# Variants of a minibinder against adenine phosphoribosyltransferase

The target is adenine phosphoribosyltransferase from Actinomycetes.

Target sequence: MTDTVPTRARIDALRRTHIAEYPDFPTPGVLFRDITPLLRDAAALREIIQHWKTLLPEGVEYIVGTEARGFVLGAPLAYEIGAGFIPVRKAGKLPGRPAALRYDLEYGSAEIEIPENSLPAGARTLLVDDLLATGGTAAATLELTRRFGVEVLGATFLLELAGLGGREQLPDVPLSAVWTIEN

Starting binder sequence: GVSAAETARNKELLRRTIEYASEQYGGEELSKQLYDSVIIRKKELSRADLQRALGILSEQTGGIAIVEN

Here is the predicted structure of the unmutated complex.
Amino acid sequence: MTDTVPTRARIDALRRTHIAEYPDFPTPGVLFRDITPLLRDAAALREIIQHWKTLLPEGVEYIVGTEARGFVLGAPLAYEIGAGFIPVRKAGKLPGRPAALRYDLEYGSAEIEIPENSLPAGARTLLVDDLLATGGTAAATLELTRRFGVEVLGATFLLELAGLGGREQLPDVPLSAVWTIEN
Amino acid sequence: GVSAAETARNKELLRRTIEYASEQYGGEELSKQLYDSVIIRKKELSRADLQRALGILSEQTGGIAIVEN
């Protein structure tokens, strides 16, 4: 197997074959998407990681990924580019004295935490998650990460659901996505 | 506006999706907050409101759910 960067056409074909779609699940009117077929297929996952790497800024020292699917994708991506991986978790799951941020969503609120002393000042940092939809988690992760005095080089996602305002939550940060689904 | 019938259909869709996500992926605190704010307290629920609520649920739990076209 070669590590050649796949074409855009190949990457688009992989979305169709490796992101499972379940119409009318869990209830009529919902389209449920599952990334498990991508994760299960080693060759496809390798192709996606090689493509994803080409979207990223140079000089990334740390990837910050949000649980749980941001871990599953962020850690392999960090390994591939030679960066460290920093987890962001829901509040109450990290030991010690983590830095925390409570934030409001259009509907509801949440709280996230990042391990104490995760990032040195000036660290060249990239945010990674599986999904950008309304953008609340990404915006909160950006704010929490910036408390360490880092240089946030961008935010990147496997999948973006366009039309839900997610990009607008991150106006001053370069954004990329492997796939964008128009709404 | 959004009719009472459309609101009821959208709320039922959201309610069932919240229940599935909570059972499969946890996140019961967010599920309760979504239920209270959108199902219980919101008088009208448009398709756009539904899409954003599903987006929040999808970002905060382990599944990705959207409304079909």
């Amino acid at each position: 197997m070669t590590d050649t960067v796949p074409t855009r056409a190949r990457i688009d074909a992989l979305r169709r074959t490796h992101i499972a779609e379940y119409p009318d699940f869990p209830t009529p009117g919902v389209l449920f998407r599952d990334i498990t077929p991508l994760l299960r297929d080693a060759a496809a996952l390798r192709e996606i990681i090689q493509h994803w790497k080409t979207l990223l800024p140079e000089g990334v020292e740390y990837i910050v990924g949000t649980e749980a699917r941001g871990f599953v994708l962020g850690a392999p991506l960090a390994y591939e580019i030679g960066a460290g991986f920093i987890p962001v978790r829901k509040a109450g799951k990290l030991p010690g004295r983590p830095a925390a941020l409570r934030y409001d969503l259009e509907y509801g609120s949440a709280e996230i935490e990042i391990p104490e002393n995760s990032l040195p000042a000036g660290a060249r940092t990239l945010l990674v998650d599986d999904l950008l939809a309304t953008g609340g988690t990404a915006a909160a992760t950006l704010e929490l990460t910036r408390r360490f005095g880092v240089e946030v080089l961008g935010a990147t996602f496997l999948l973006e659901l366009a039309g839900l305002g997610g990009r607008e939550q991150l106006p001053d940060v370069p954004l990329s996505a492997v796939w964008t689904i128009e709404n | 506006g959004v009719s009472a019938a459309e609101t009821a259909r959208n709320k039922e869709l959201l309610r069932r999706t919240i229940e599935y996500a909570s059972e499969q992926y946890g996140g019961e605190e967010l599920s309760k907050q979504l239920y209270d704010s959108v199902i219980i307290r919101k008088k009208e629920l448009s398709r756009a409101d539904l899409q954003r609520a599903l987006g929040i649920l999808s970002e905060q739990t382990g599944g990705i759910a959207i409304v079909e076209n």

All structures and binding outcomes here are computed predictions, not measurements.

## 1. A53L + G55R

In the binder's third helix, A53 rests against target Y107, while G55 only grazes target A133, T134 and L164. With both swaps, the modelled interface deteriorates severely, and the starting design remains the parent sequence. The variant cannot be placed reliably on the target, so there are no contacts to interpret, though crowding is plausible.

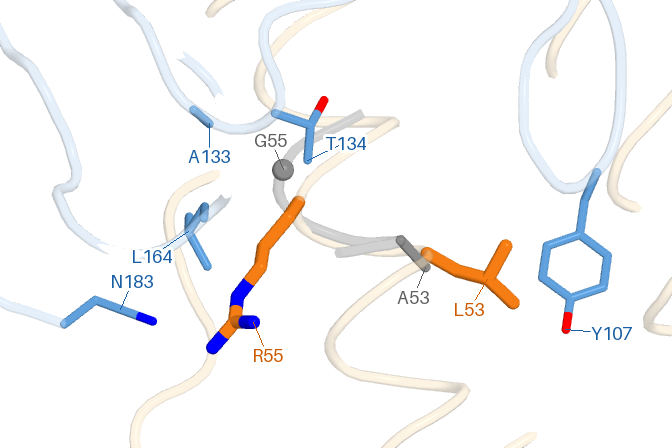
G55R and A53L near target Y107, A133, T134 and L164, with old side chains gray, new ones orange and target residues blue. In every panel, a dashed line is a polar contact in that particular model; the discussion ignores those that don't recur across predictions.

## 2. I66S

I66, on the binder's strand, makes only glancing contact with target V30 and L31. The variant is expected to be a stronger binder and becomes the parent sequence. S66 pairs its backbone with target L31 and hydrogen-bonds to target R33. A small polar side chain probably lets the two strands settle together.

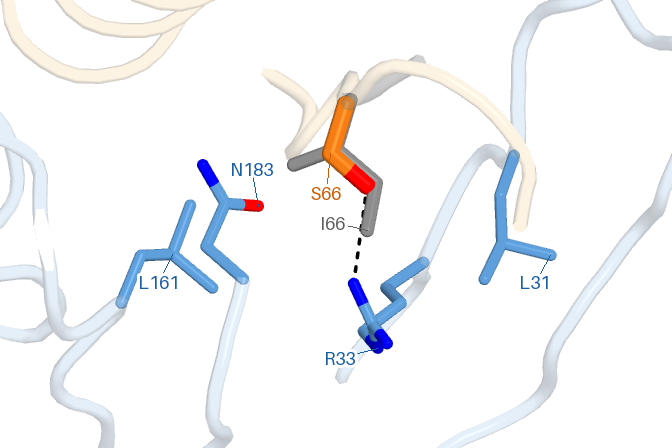
I66S beside target L31, R33 and L161.

## 3. G55L + E59L

Binder G55 contributes little contact, whereas E59, a turn along, hydrogen-bonds to the target backbone from A133 to G135. The modelled interface deteriorates, and neither swap is kept. L55 reaches target A133 and L161, but L59 touches only target L105. The likely cost is the glutamate's hydrogen bonds: a carboxylate suits a run of backbone amides, and leucine offers them no partner.

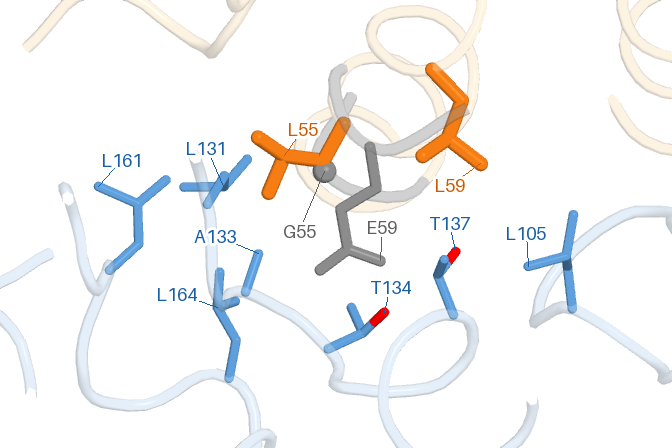
E59L and G55L among target L105, A133, T134 and L161.

## 4. V38W + Q60Y

V38, in the binder's second helix, leans on target Y107. Binder Q60 hydrogen-bonds to target Y103 and T137, touches L105, and bonds through its backbone to K90. A weaker binder is expected, so the parent sequence stands. W38 adds contact with target E106; Y60 keeps the Y103 and T137 bonds but loses K90 and L105. The larger rings may disturb the local fit.

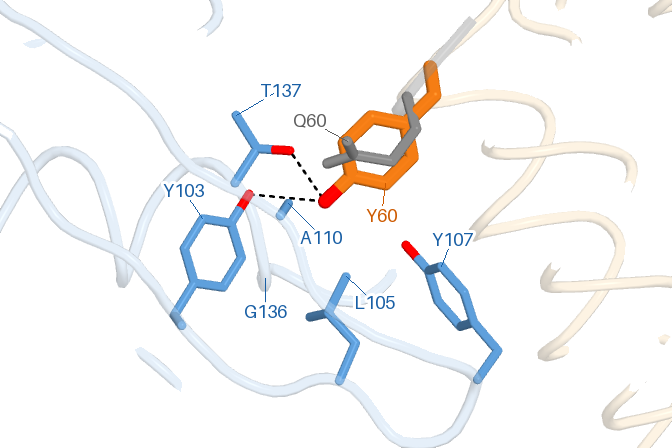
Q60Y with target Y103, L105 and T137.

## 5. K42E + A53L

Binder K42, in a loop, and A53 both lie against target Y107. The modelled interface is essentially unchanged, and the swaps are not adopted. Both new residues still contact that tyrosine. Since leucine is tolerated at 53 here, G55R becomes the likelier cause of the first variant's result.

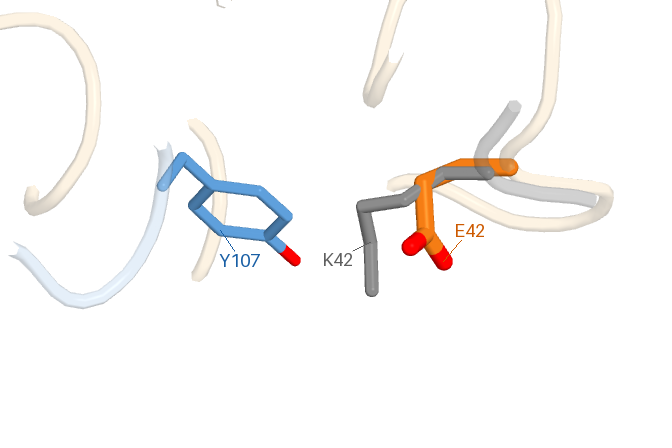
K42E next to target Y107.

## 6. I64M + E68K

Binder I64 pairs its backbone with target R33 and touches L131 and L159. Binder E68, just beyond the strand, sits near the like charge of target D24. The modelled interface improves, and both swaps enter the parent sequence. M64 additionally reaches target I35, R69 and D130, while K68 forms a salt bridge with D24. Fuller packing or relief of charge repulsion could each be responsible.

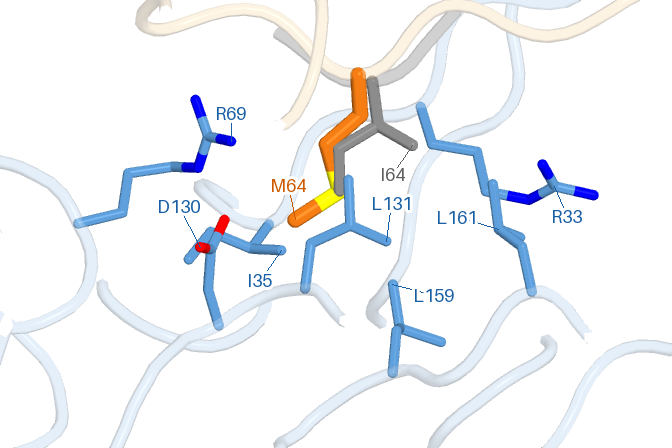
I64M among target R33, I35, R69, D130, L131 and L159.

## 7. L13H + K68Y

L13, in the binder's first helix, covers target G29 and V30, and K68 holds the salt bridge to target D24. This variant is expected to be a much weaker binder and is dropped. H13 shifts to target T27 and P28, while Y68 hydrogen-bonds to D24 without pairing charges. Lost hydrophobic cover on V30, the tyrosine's bulk, or both may account for the decline.

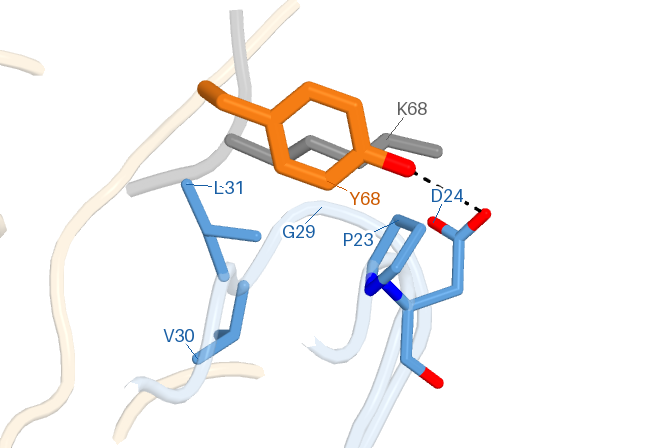
K68Y beside target P23, D24, G29, V30 and L31.

## 8. M64I + A65F

One swap returns binder M64, with its reach to target I35 and D130, to isoleucine. The other replaces A65, which just brushes target V30, L31 and F32. The modelled interface improves, and both are carried forward. F65 nestles against target P26, V30 and F32, a hydrophobic patch suited to an aromatic ring. Because I64 gives up contacts, the phenylalanine is the more plausible contributor, although it is not tested alone.

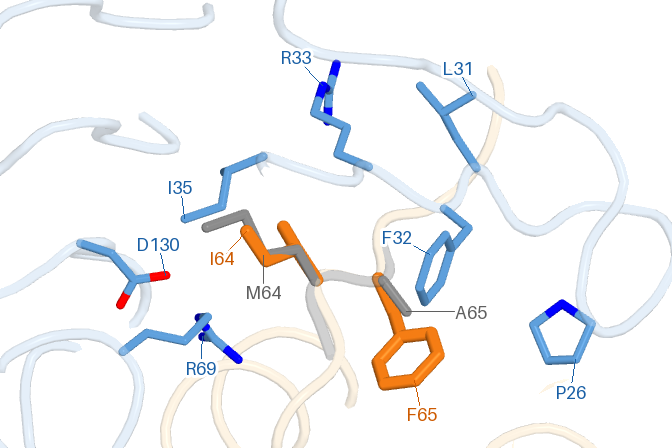
M64I and A65F with target P26, F32, R33 and I35.

## 9. T17Y + Q60S

Binder T17 touches target P26 from the first helix, and Q60 bridges target Y103 and T137. Here the modelled interface deteriorates sharply, leaving the parent sequence in place. Y17 still meets P26, but S60 retains only the backbone bond to target K90. Serine is probably too short to reach the glutamine's partners, though the tyrosine may also carry a cost.

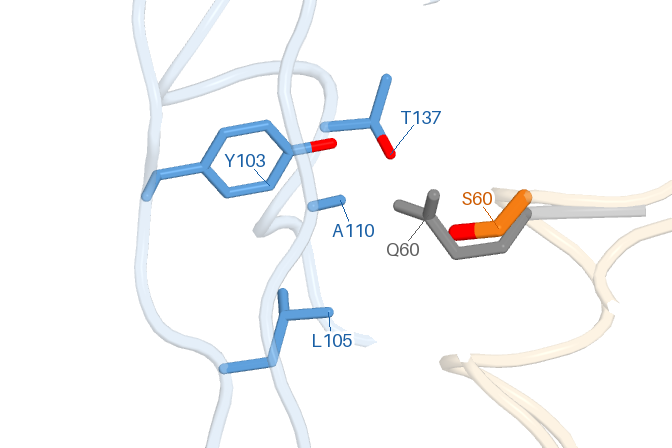
Q60S near target Y103, L105 and T137.

## 10. T17A + G63P

Binder T17 contacts target P26, while G63, in the loop before the strand, skims target F32 and R69. The pair is expected to give a weaker binder and is not kept. A17 nearly loses P26, and P63 gains contact with F32. That gain may not repay the lost packing, or proline may restrict a loop that needs glycine's flexibility.

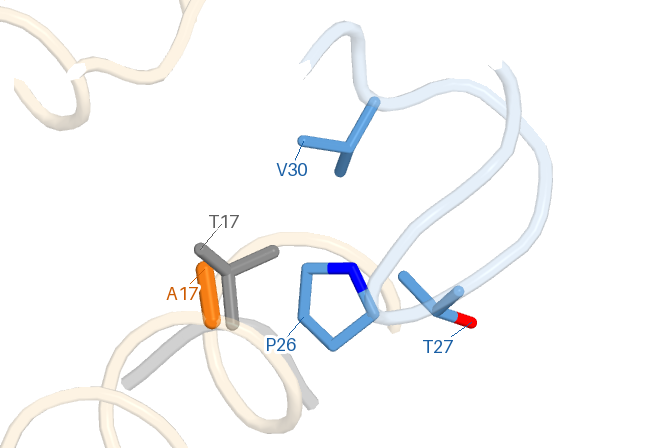
T17A beside target P26, T27 and V30.

## 11. L13I + K68A

Binder L13 lies over target G29 and V30, and K68 pairs with target D24. The modelled interface holds about level, and the parent sequence is retained. I13 makes only faint contacts. A68 loses the salt bridge but keeps its backbone bond to target G29, and binder Q51 gains a hydrogen bond to target N183. The salt bridge therefore looks dispensable.

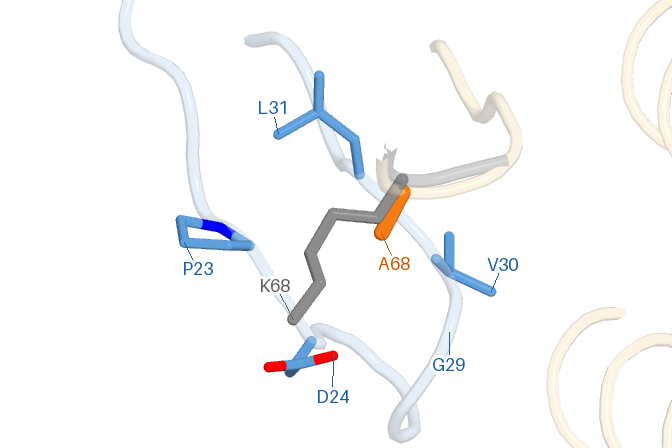
K68A with target D24, G29 and V30.

## 12. S37W + K68Y

S37, in the binder's second helix, scarcely reaches target Y107; K68 is the partner of target D24. The modelled interface deteriorates, and both swaps are discarded. W37 now lies against Y107, while Y68 touches target L31 and leaves D24. As alanine is tolerated at 68, added bulk at either position seems a better explanation than lost charge.

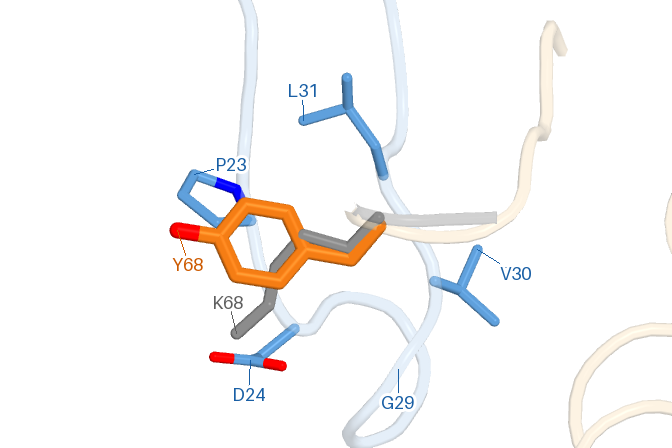
K68Y near target P23, D24, V30 and L31.

## 13. L13F + Q60R

Binder L13 contacts target G29 and V30, and Q60 bonds to target K90, Y103 and T137. The result is expected to be a weaker binder than the parent sequence, which stays. F13 trades V30 for target P28. R60 turns toward target S109 and A110, abandoning the glutamine's hydrogen bonds, perhaps because arginine is too long for that site. Either change could matter.

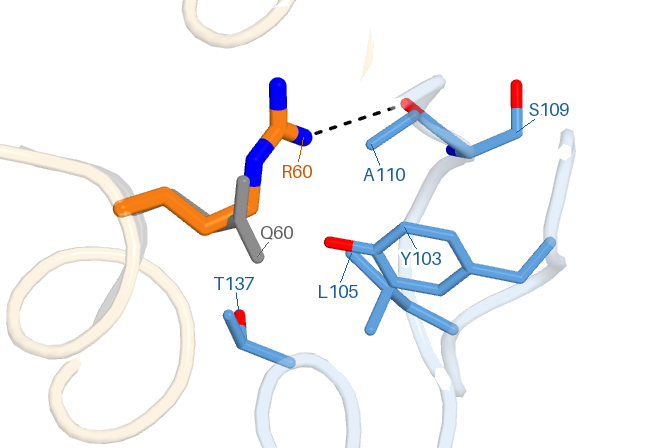
Q60R among target Y103, S109, A110 and T137.

## 14. L34R + S66T

Binder L34 sits against target Y107 from the second helix, and S66 bonds to target L31 and R33. The modelled interface deteriorates, so neither swap is taken up. T66 preserves the serine's bonds and adds contact with target L161. R34 leaves Y107 and approaches the positive charge of target R102, making lost packing and repulsion the likely causes.

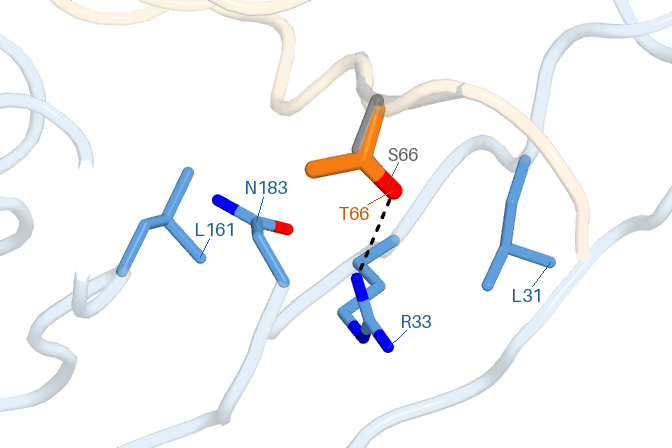
S66T beside target L31, R33 and L161.

## 15. L30D

L30, in the binder's second helix, is only loosely in touch with target L105, Y107 and S109. Predicted binding is about the same, and the parent sequence keeps its leucine. D30 forms a salt bridge with target K90, but binder Q33 loses its contact with target G108 and its bond to the S109 backbone. The gains and losses may cancel.

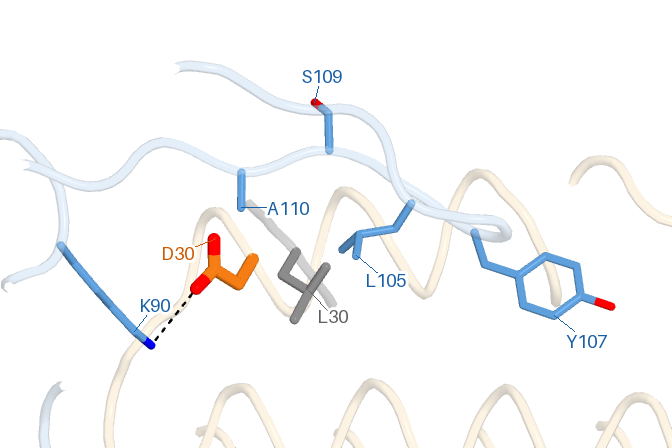
L30D with target K90, L105, Y107 and S109.

## 16. R52K + S66T

R52, in the binder's third helix, forms a salt bridge with target E106 and touches T134, while S66 bonds to target L31 and R33. There is no appreciable change in the modelled interface, and the swaps are left out. K52 keeps the salt bridge with less packing, and T66 again keeps its bonds. Both swaps appear conservative, which points further to L34R as the liability in variant 14.

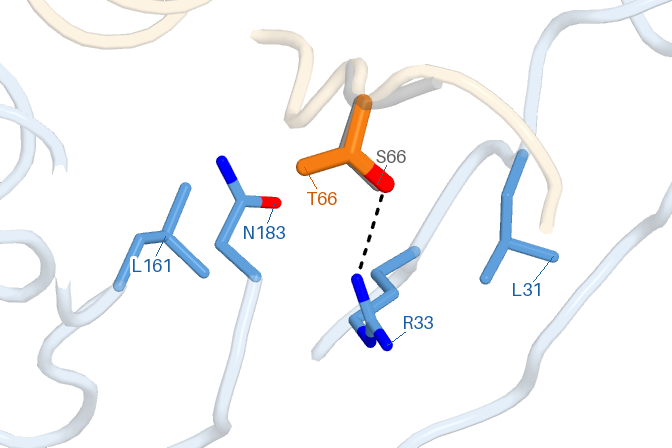
S66T near target L31, R33, L161 and N183.

## What this target wants from a binder

The best design is variant 8, which carries I66S + E68K + A65F and is expected to be a much stronger binder than the start.

Final sequence: GVSAAETARNKELLRRTIEYASEQYGGEELSKQLYDSVIIRKKELSRADLQRALGILSEQTGGIFSVKN

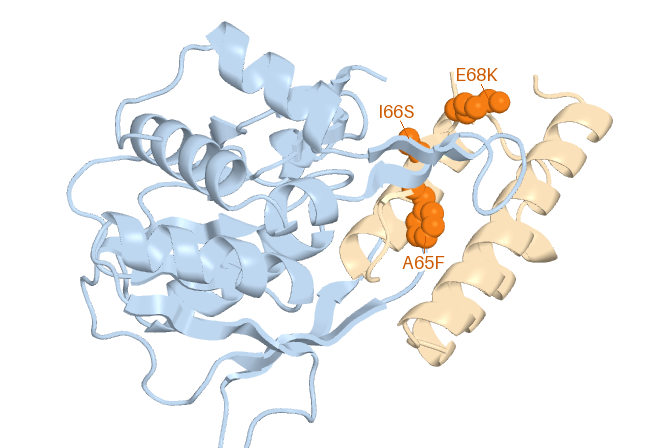
The whole final complex, with the target pale blue, the binder pale orange and side chains that differ from the start as orange spheres.

The predictions favor a binder strand that pairs with the target backbone at L31 and R33. Along it, they favor isoleucine or methionine at 64, an aromatic ring at 65 for target P26, V30 and F32, and serine or threonine at 66. At binder position 68, near target D24, lysine or alanine appears acceptable, while glutamate and tyrosine look less suitable.

In the third helix, the models prefer binder E59 facing the target backbone from A133 to G136, and Q60, whose combination of hydrogen bonds and packing no tested replacement reproduces. Hydrophobic contact also seems to matter where binder L34 meets target Y107.

The features to avoid, inferred mostly from paired swaps, are arginine at binder position 55, rings at 13, and like charges beside target D24 or R102. Extra bulk or another salt bridge does not by itself predict stronger binding; side chains matched to the size and polarity of their site fare best.